Client: This site on a Bacillota transcriptional repressor mixes greasy side chains with charged ones and stretches of loop backbone. How does a minibinder cover the hydrocarbon without leaving polar groups short of partners?

The target sequence, possibly a single domain, is: MKKLNNWEKETLNLIENVIDKNGYKATSQRREILYIFIKHNQKHLSAEEVYEYVKQEGIGLATVYRNIKIFVDLDILKEIRVDDTNYYELKMYGKKPLHIHFQCENCGCIEDILDQDIILEYLRINRLIEDKQSCEIFDMDIMFHGLCKDCIKE

The starting binder is: GLSPEEREEFAAFLEEVRARAFREAPSLRSENSDMSPEQEEFYREIFEEARAKGFSEEQALIALLEVYSLFPEVRLSSLADVVERILEEEAQ

Modelled complex:
Amino acid sequence: MKKLNNWEKETLNLIENVIDKNGYKATSQRREILYIFIKHNQKHLSAEEVYEYVKQEGIGLATVYRNIKIFVDLDILKEIRVDDTNYYELKMYGKKPLHIHFQCENCGCIEDILDQDIILEYLRINRLIEDKQSCEIFDMDIMFHGLCKDCIKE
Amino acid sequence: GLSPEEREEFAAFLEEVRARAFREAPSLRSENSDMSPEQEEFYREIFEEARAKGFSEEQALIALLEVYSLFPEVRLSSLADVVERILEEEAQ
């Protein structure tokens, strides 16, 4: 029996709810395949690599392919093609590049802030935070709230 | 503003960058949270290729952020150090 930590259990439950809402049943074979992706969330895996993990459970390569296709169709997995081989990862771990957003509190407009100097300042601030909080930072999401130039004029 | 053609060209470049980073990640992935010299060289190569293709420094920076998404074990402060070194070299 496989042991799951708390976040892995929550992730599995979340994914199984998505599968259920879309008319698929959570079978033991499907759960075994999901378990591989959850345990290897830092890797990109081919269907053949997944098969090597699950074949001792009696799960065939065709079953692996079929379930992976379902997971891609449901946005559970992201498909990445490299040469003639497809690789897969849990989509929830494929974060977009760092973005800084601004939202106007009056009109609701949302703008991306992509100025190089601003991006660099926010990359640099991580050292200060790490020193003060004795932590390590691997990602950040930033949303500014204020008034856009048009709403200031009012 | 970029023309539709310019946006498409940059998007295609980013897809190629992502594919290369995915291909290289198993051999470049570090066991610690600081960027290795090999990872830094890969970032430098991507930045230089973007600039050689005529993309702006801002676009080249965006491409480096795409690479970073494939190395979630690296601290943002370590990425910042590498980006700063690359930009200093570009200015010279």

Consultant: It starts with its third and fourth helices against the target helix carrying I119, L120 and L123, while its acidic side chains meet target R124 and R127. All structures and binding changes here are computed, with nothing measured at the bench. Each step is compared with the working design, the best variant up to that point.

Client: Does E58Q+V83L strengthen or weaken the complex?

Consultant: It strengthens the predicted complex, and both replacements enter the working design. On helix 3, E58 only grazes the target, whereas Q58 hydrogen-bonds to the backbone of target L114. On helix 4, the longer L83 settles against target L120, which valine scarcely reaches. The pose also shifts, and neither replacement can take sole credit.

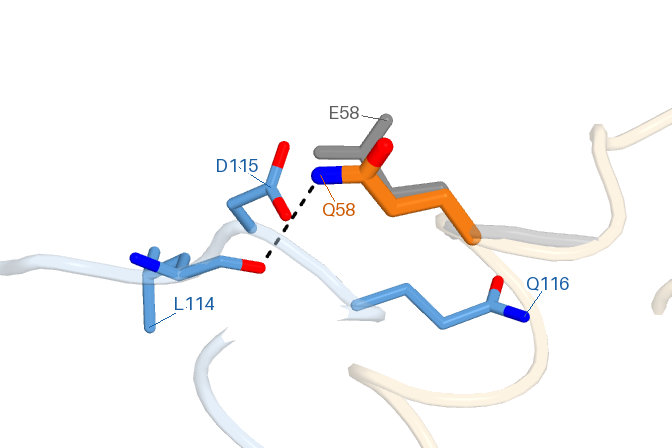
E58Q beside target L114, D115 and Q116, with the old side chain gray, the new one orange and target residues blue. Each close-up shows one of several predicted models, with close polar atoms joined by dashes; the text goes by what most predictions agree on, which may be fewer bonds.

Client: In which direction does S77R push binding?

Consultant: Downward, in the prediction. The binder's S77, on helix 4, hydrogen-bonds to target E130. Arginine forms salt bridges with target E130 and D131 but brings its positive charge close to target R127, which may outweigh them.

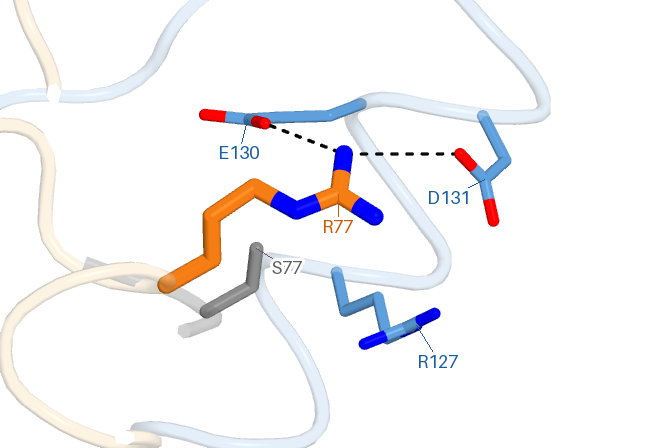
S77R with target R127, E130 and D131.

Client: Suppose I say Y68V+L79I would impair recognition. True?

Consultant: Not true; predicted recognition stays steady. Valine keeps tyrosine's contact with target P97, while I79 loses leucine's hold on target L123 and the binder's Q58 loses its hydrogen bond. The contacts don't explain why this costs so little. The pair is not kept.

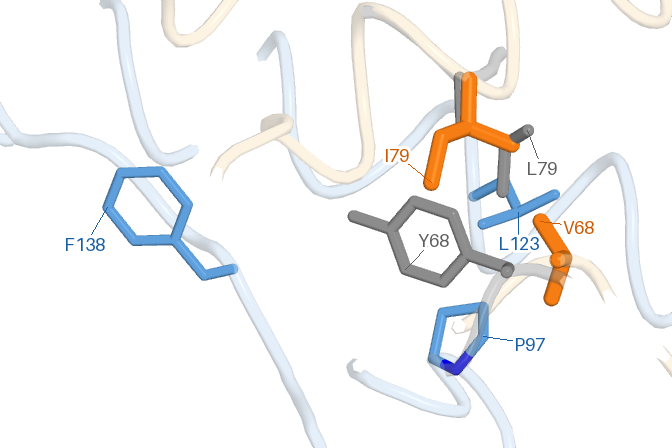
Y68V+L79I with target P97, L123 and F138.

Client: Does E15K make this a weaker binder?

Consultant: No, modelled binding is about the same, and E15 stays. This helix 1 glutamate only brushes target W7 and lysine finds no lasting partner, so the charge probably matters little here.

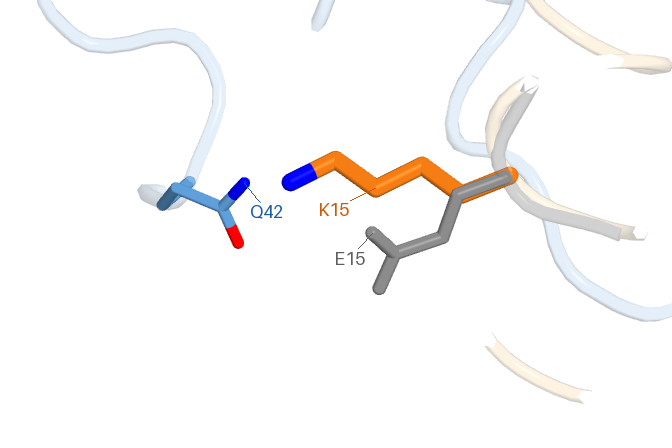
E15K with target Q42.

Client: Is the complex stronger or weaker with L76F?

Consultant: Far weaker, by prediction. At the start of helix 4, L76 nestles among target P97, L123, N126, F138, D139 and M140, and its backbone hydrogen-bonds to that of target I137. With phenylalanine, the binder cannot be placed reliably. The rigid ring is plausibly too large for this pocket.

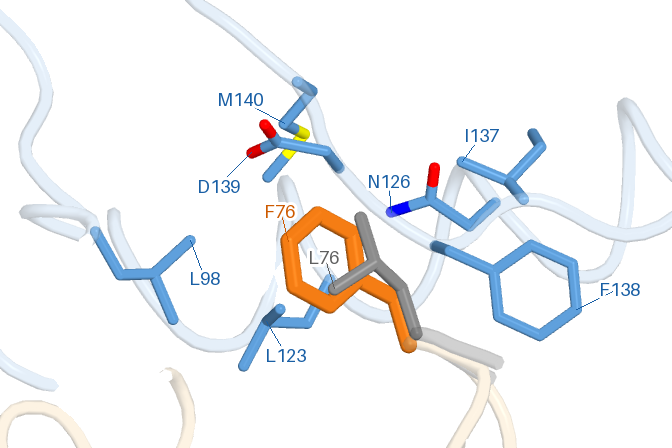
L76F amid target L123, N126, I137 and F138.

Client: Which way does L65A+A80K move binding?

Consultant: Sharply downward in the model, leaving no dependable arrangement to inspect. In the working design, L65 lies against target L98 and I119, and A80 against target L123. Alanine at 65 could leave a hollow and lysine at 80 could put charge against hydrocarbon; either might be responsible.

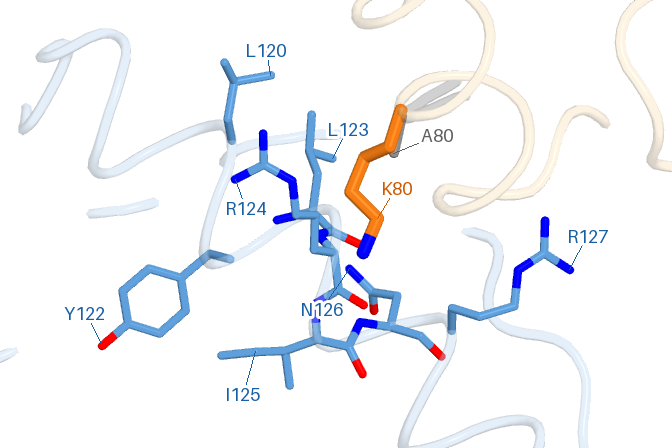
A80K laid onto the earlier pose, near target L123, R124 and R127.

Client: S33Y+S77K would impair recognition. True?

Consultant: True, predicted recognition suffers badly. The binder's loop residue S33 hydrogen-bonds to target E136, and its S77 to target E130. Both larger side chains still touch those glutamates but lose the bonds, and the binder's L83 leaves target L120. Short hydroxyl side chains seem to suit this spacing.

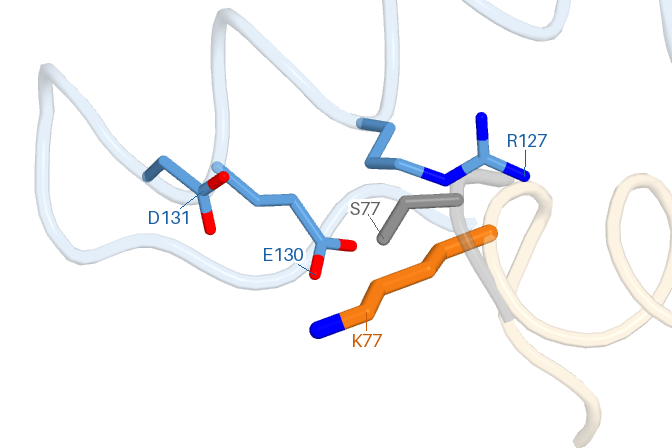
S77K with target R127, E130 and D131.

Client: Is the binder weaker with Y68F+R75M?

Consultant: Yes, it is predicted to be weaker. F68 still meets target P97, and M75, in the loop before helix 4, still rests on target E136 and F138. However, methionine cannot make arginine's salt bridge to target E130. That is a plausible cost, though the missing tyrosine hydroxyl may also count.

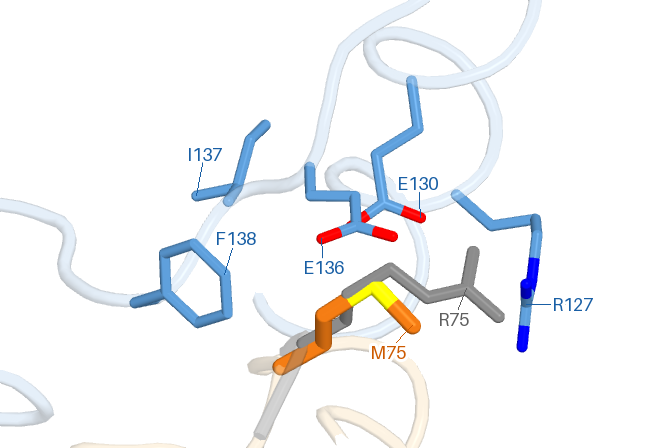
R75M with target E130, E136 and F138.

Client: Does A80P+L87D strengthen or weaken the complex?

Consultant: It greatly weakens the computed complex, and no trustworthy pose emerges. The binder's A80 and L87 cover target L123 and L120, respectively. Proline lacks the backbone hydrogen that a helix relies on, and aspartate is costly to bury beside leucine, so both are suspects.

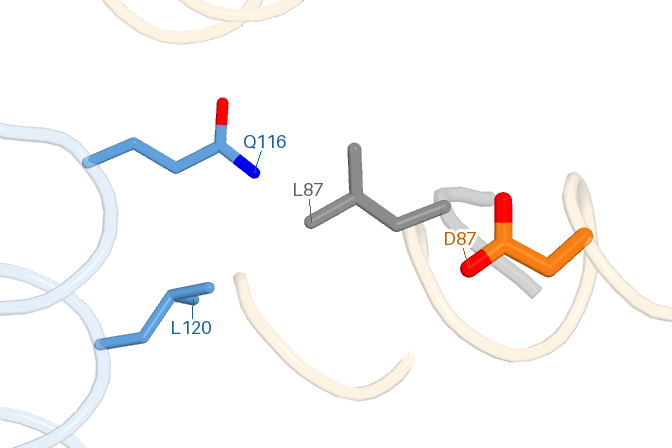
L87D laid onto the earlier pose, near target Q116 and L120.

Client: Where does R18A+S69G push binding?

Consultant: Nowhere; predicted binding stays put, as does the working design. The binder gives up R18's contact with target Y93 and S69's hydrogen bond to the backbone of target M92, while its E15 settles against target W7. Contacts along this edge appear exchangeable.

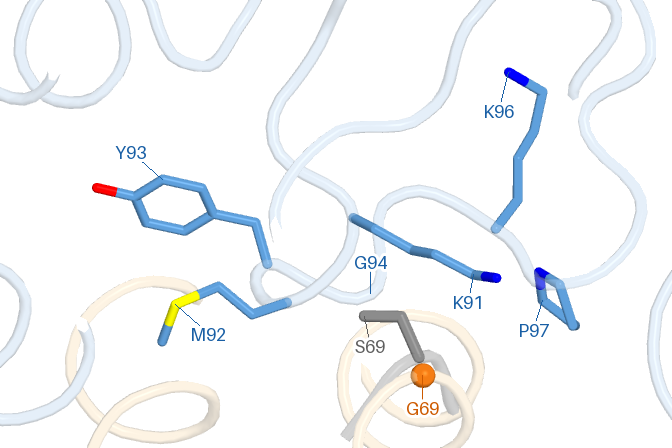
S69G with target M92, Y93 and P97.

Client: L61F would impair recognition. Is that true?

Consultant: Not true; recognition is predicted to improve, and F61 joins the working design. Leucine at this helix 3 position touches target Q116, while phenylalanine also reaches target I119 and L120, probably shielding more of that greasy surface from water. The binder's Q58 also gains a hydrogen bond to the backbone of target Q116.

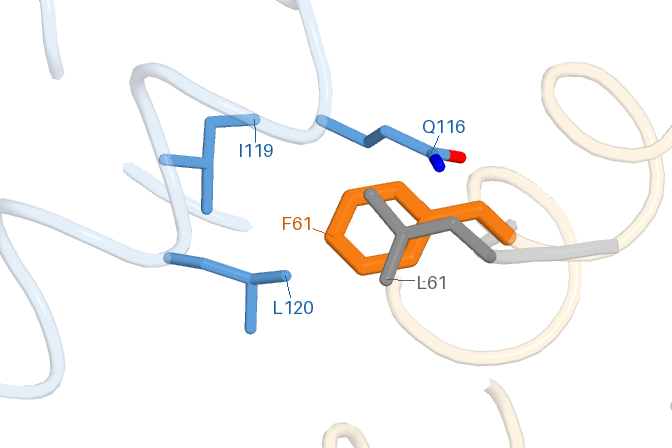
L61F with target Q116, I119 and L120.

Client: Does E66V make it a weaker binder?

Consultant: No, expected binding is essentially unchanged. On helix 3, valine rests against target P97, which glutamate only skims, and the binder's L70 picks up target Y93. The added contact brings no evident benefit, so E66 stays.

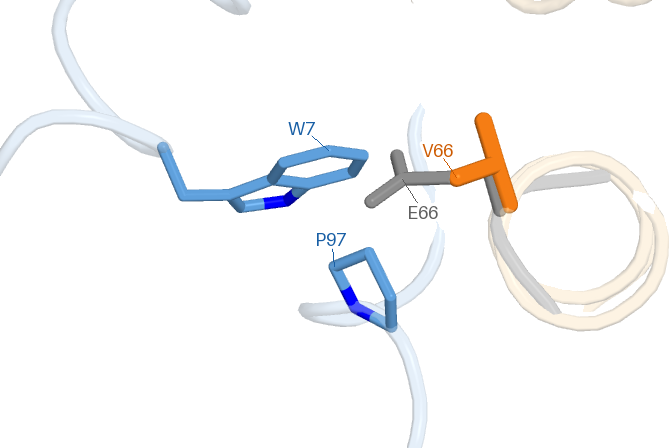
E66V with target W7 and P97.

Client: Does R23V+L76Y tighten or loosen the complex?

Consultant: It loosens the predicted complex greatly. Binder position 23 has no steady partner before or after. Y76 keeps leucine's contacts and adds hydrogen bonds to target D139 and the backbone of target L98, so the contacts alone don't explain the drop. Together with L76F, it hints that rings fit poorly here, although R23V could contribute.

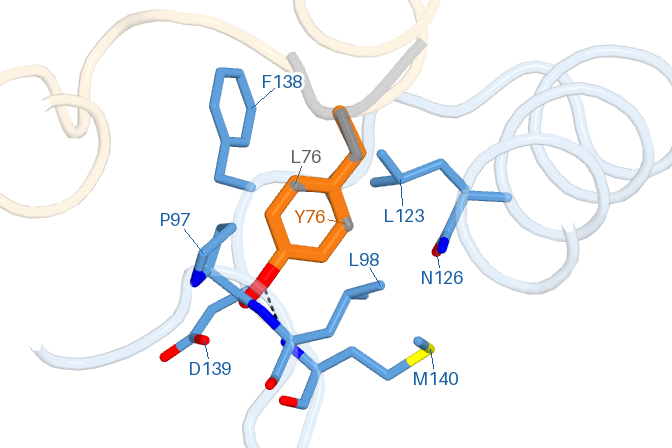
L76Y amid target L98, L123, N126 and D139.

Client: In which direction does R75K+E84W push binding?

Consultant: Downward, as modelled. K75 loses arginine's salt bridge to target E130. On helix 4, W84 lies across target L120 and R124 but forfeits glutamate's salt bridge to the latter. The extra surface apparently fails to repay the lost charge pairs.

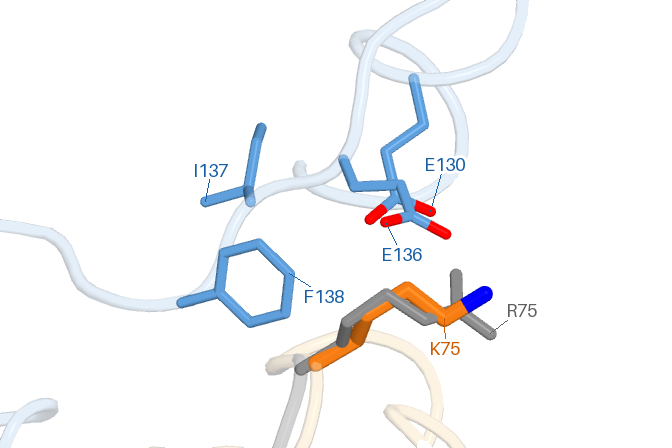
R75K with target E130, E136 and F138.

Client: L76T+A80L would impair recognition. True?

Consultant: Not true; predicted recognition improves, and both enter the working design. T76 gives up leucine's contacts with target D139 and M140 but keeps the backbone pairing with target I137, adding hydrogen bonds to that backbone and to target N126. L80 extends alanine's contact with target L123 to R124. Threonine may satisfy the pocket's polar groups while leucine covers the hydrocarbon next door.

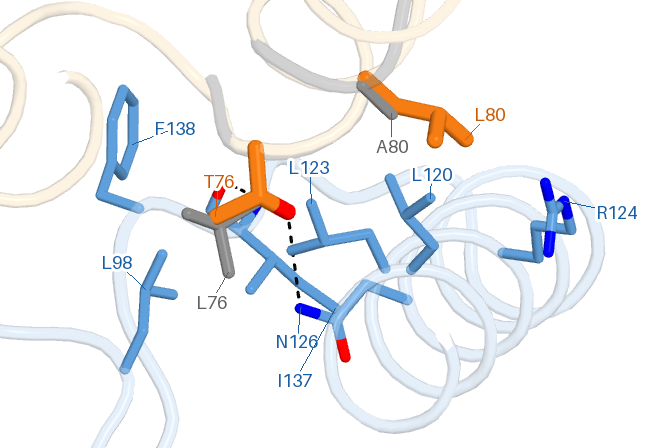
L76T+A80L with target L123, R124, N126 and I137.

Client: Does V74L+L80A leave a weaker binder?

Consultant: Yes, far weaker by prediction. Binder loop position 74 hardly reaches the target with either side chain, whereas alanine at 80 loses target R124. The binder's S33 also slips off target F138. This suggests that leucine's reach at 80 matters, though V74L may share the blame.

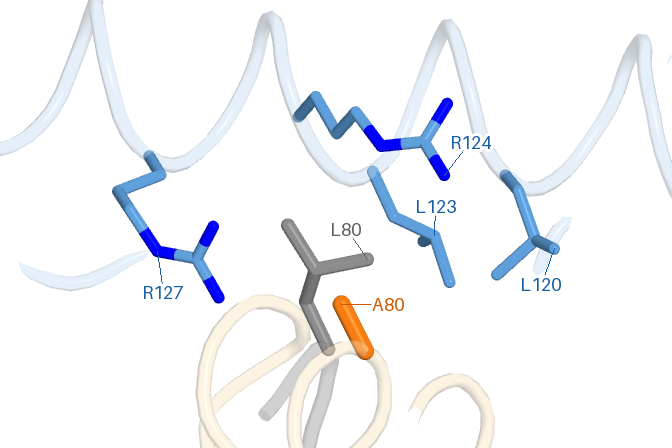
L80A with target L120, L123, R124 and R127.

Client: And does V74L+T76L strengthen or weaken the complex?

Consultant: It weakens the modelled complex. L74 remains marginal. L76 gains contact with target L98 and D139 but loses threonine's extra hydrogen bonds to target N126 and I137, and the binder's S33 loses its bond to target E136. That fits a useful hydroxyl at 76, with the same doubt about V74L.

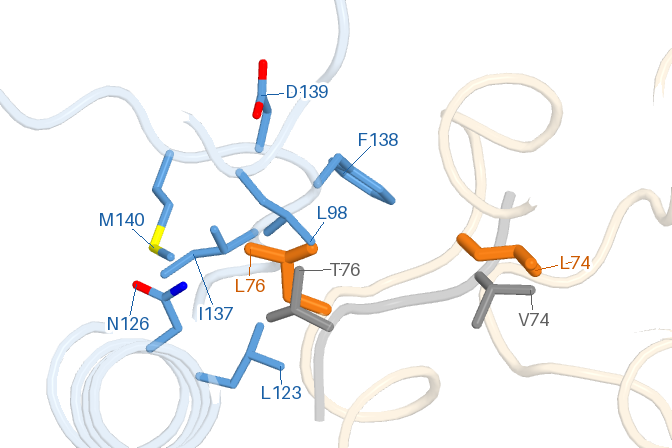
V74L+T76L with target L98, N126, I137 and F138.

Client: Which way does R75K+L83V push binding?

Consultant: Neither way, in the prediction, so the pair is not kept. K75 trades arginine's salt bridge with target E130 for one with target E136. V83 withdraws from target L120, while the binder's L79 gains contact with target L123. These exchanges may offset each other.

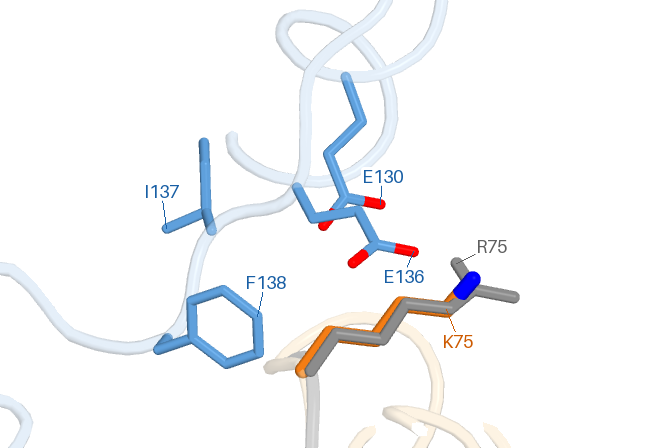
R75K beside target E130, E136 and F138.

Client: Which design comes out best overall?

Consultant: The one carrying E58Q+L61F+L76T+A80L+V83L. It is predicted to bind far better than the start, with a confidently modelled interface.

Its sequence is: GLSPEEREEFAAFLEEVRARAFREAPSLRSENSDMSPEQEEFYREIFEEARAKGFSEQQAFIALLEVYSLFPEVRTSSLLDVLERILEEEAQ

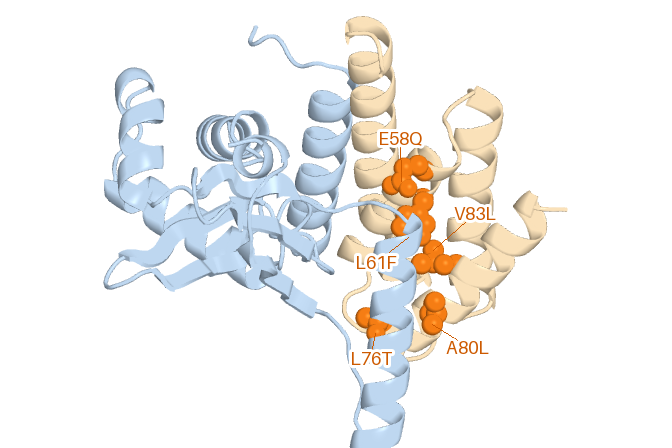
The whole final complex, with the target pale blue, the binder pale orange and side chains that differ from the start as orange spheres.

Client: So what does this target want from a binder?

Consultant: The predictions favor hydrophobic cover over target I119, L120 and L123, with phenylalanine at binder position 61 and leucine at 80; leucine at 83 seems less essential. At binder position 76 they favor threonine, compact and able to hydrogen-bond to target N126 and the I137 backbone. Only F61's gain is seen in isolation.

Around that core, they favor matched polar partners: binder Q58 for the target backbone at L114 and Q116, serines at 33 and 77 for target E136 and E130, a positive side chain at 75 that reaches either glutamate, and an acid at 84 for target R124.

They disfavor aromatic rings at binder position 76 and long positive side chains at 77. On the evidence of paired replacements, they also argue against lysine or proline at 80, aspartate at 87 and trimming the binder's L65.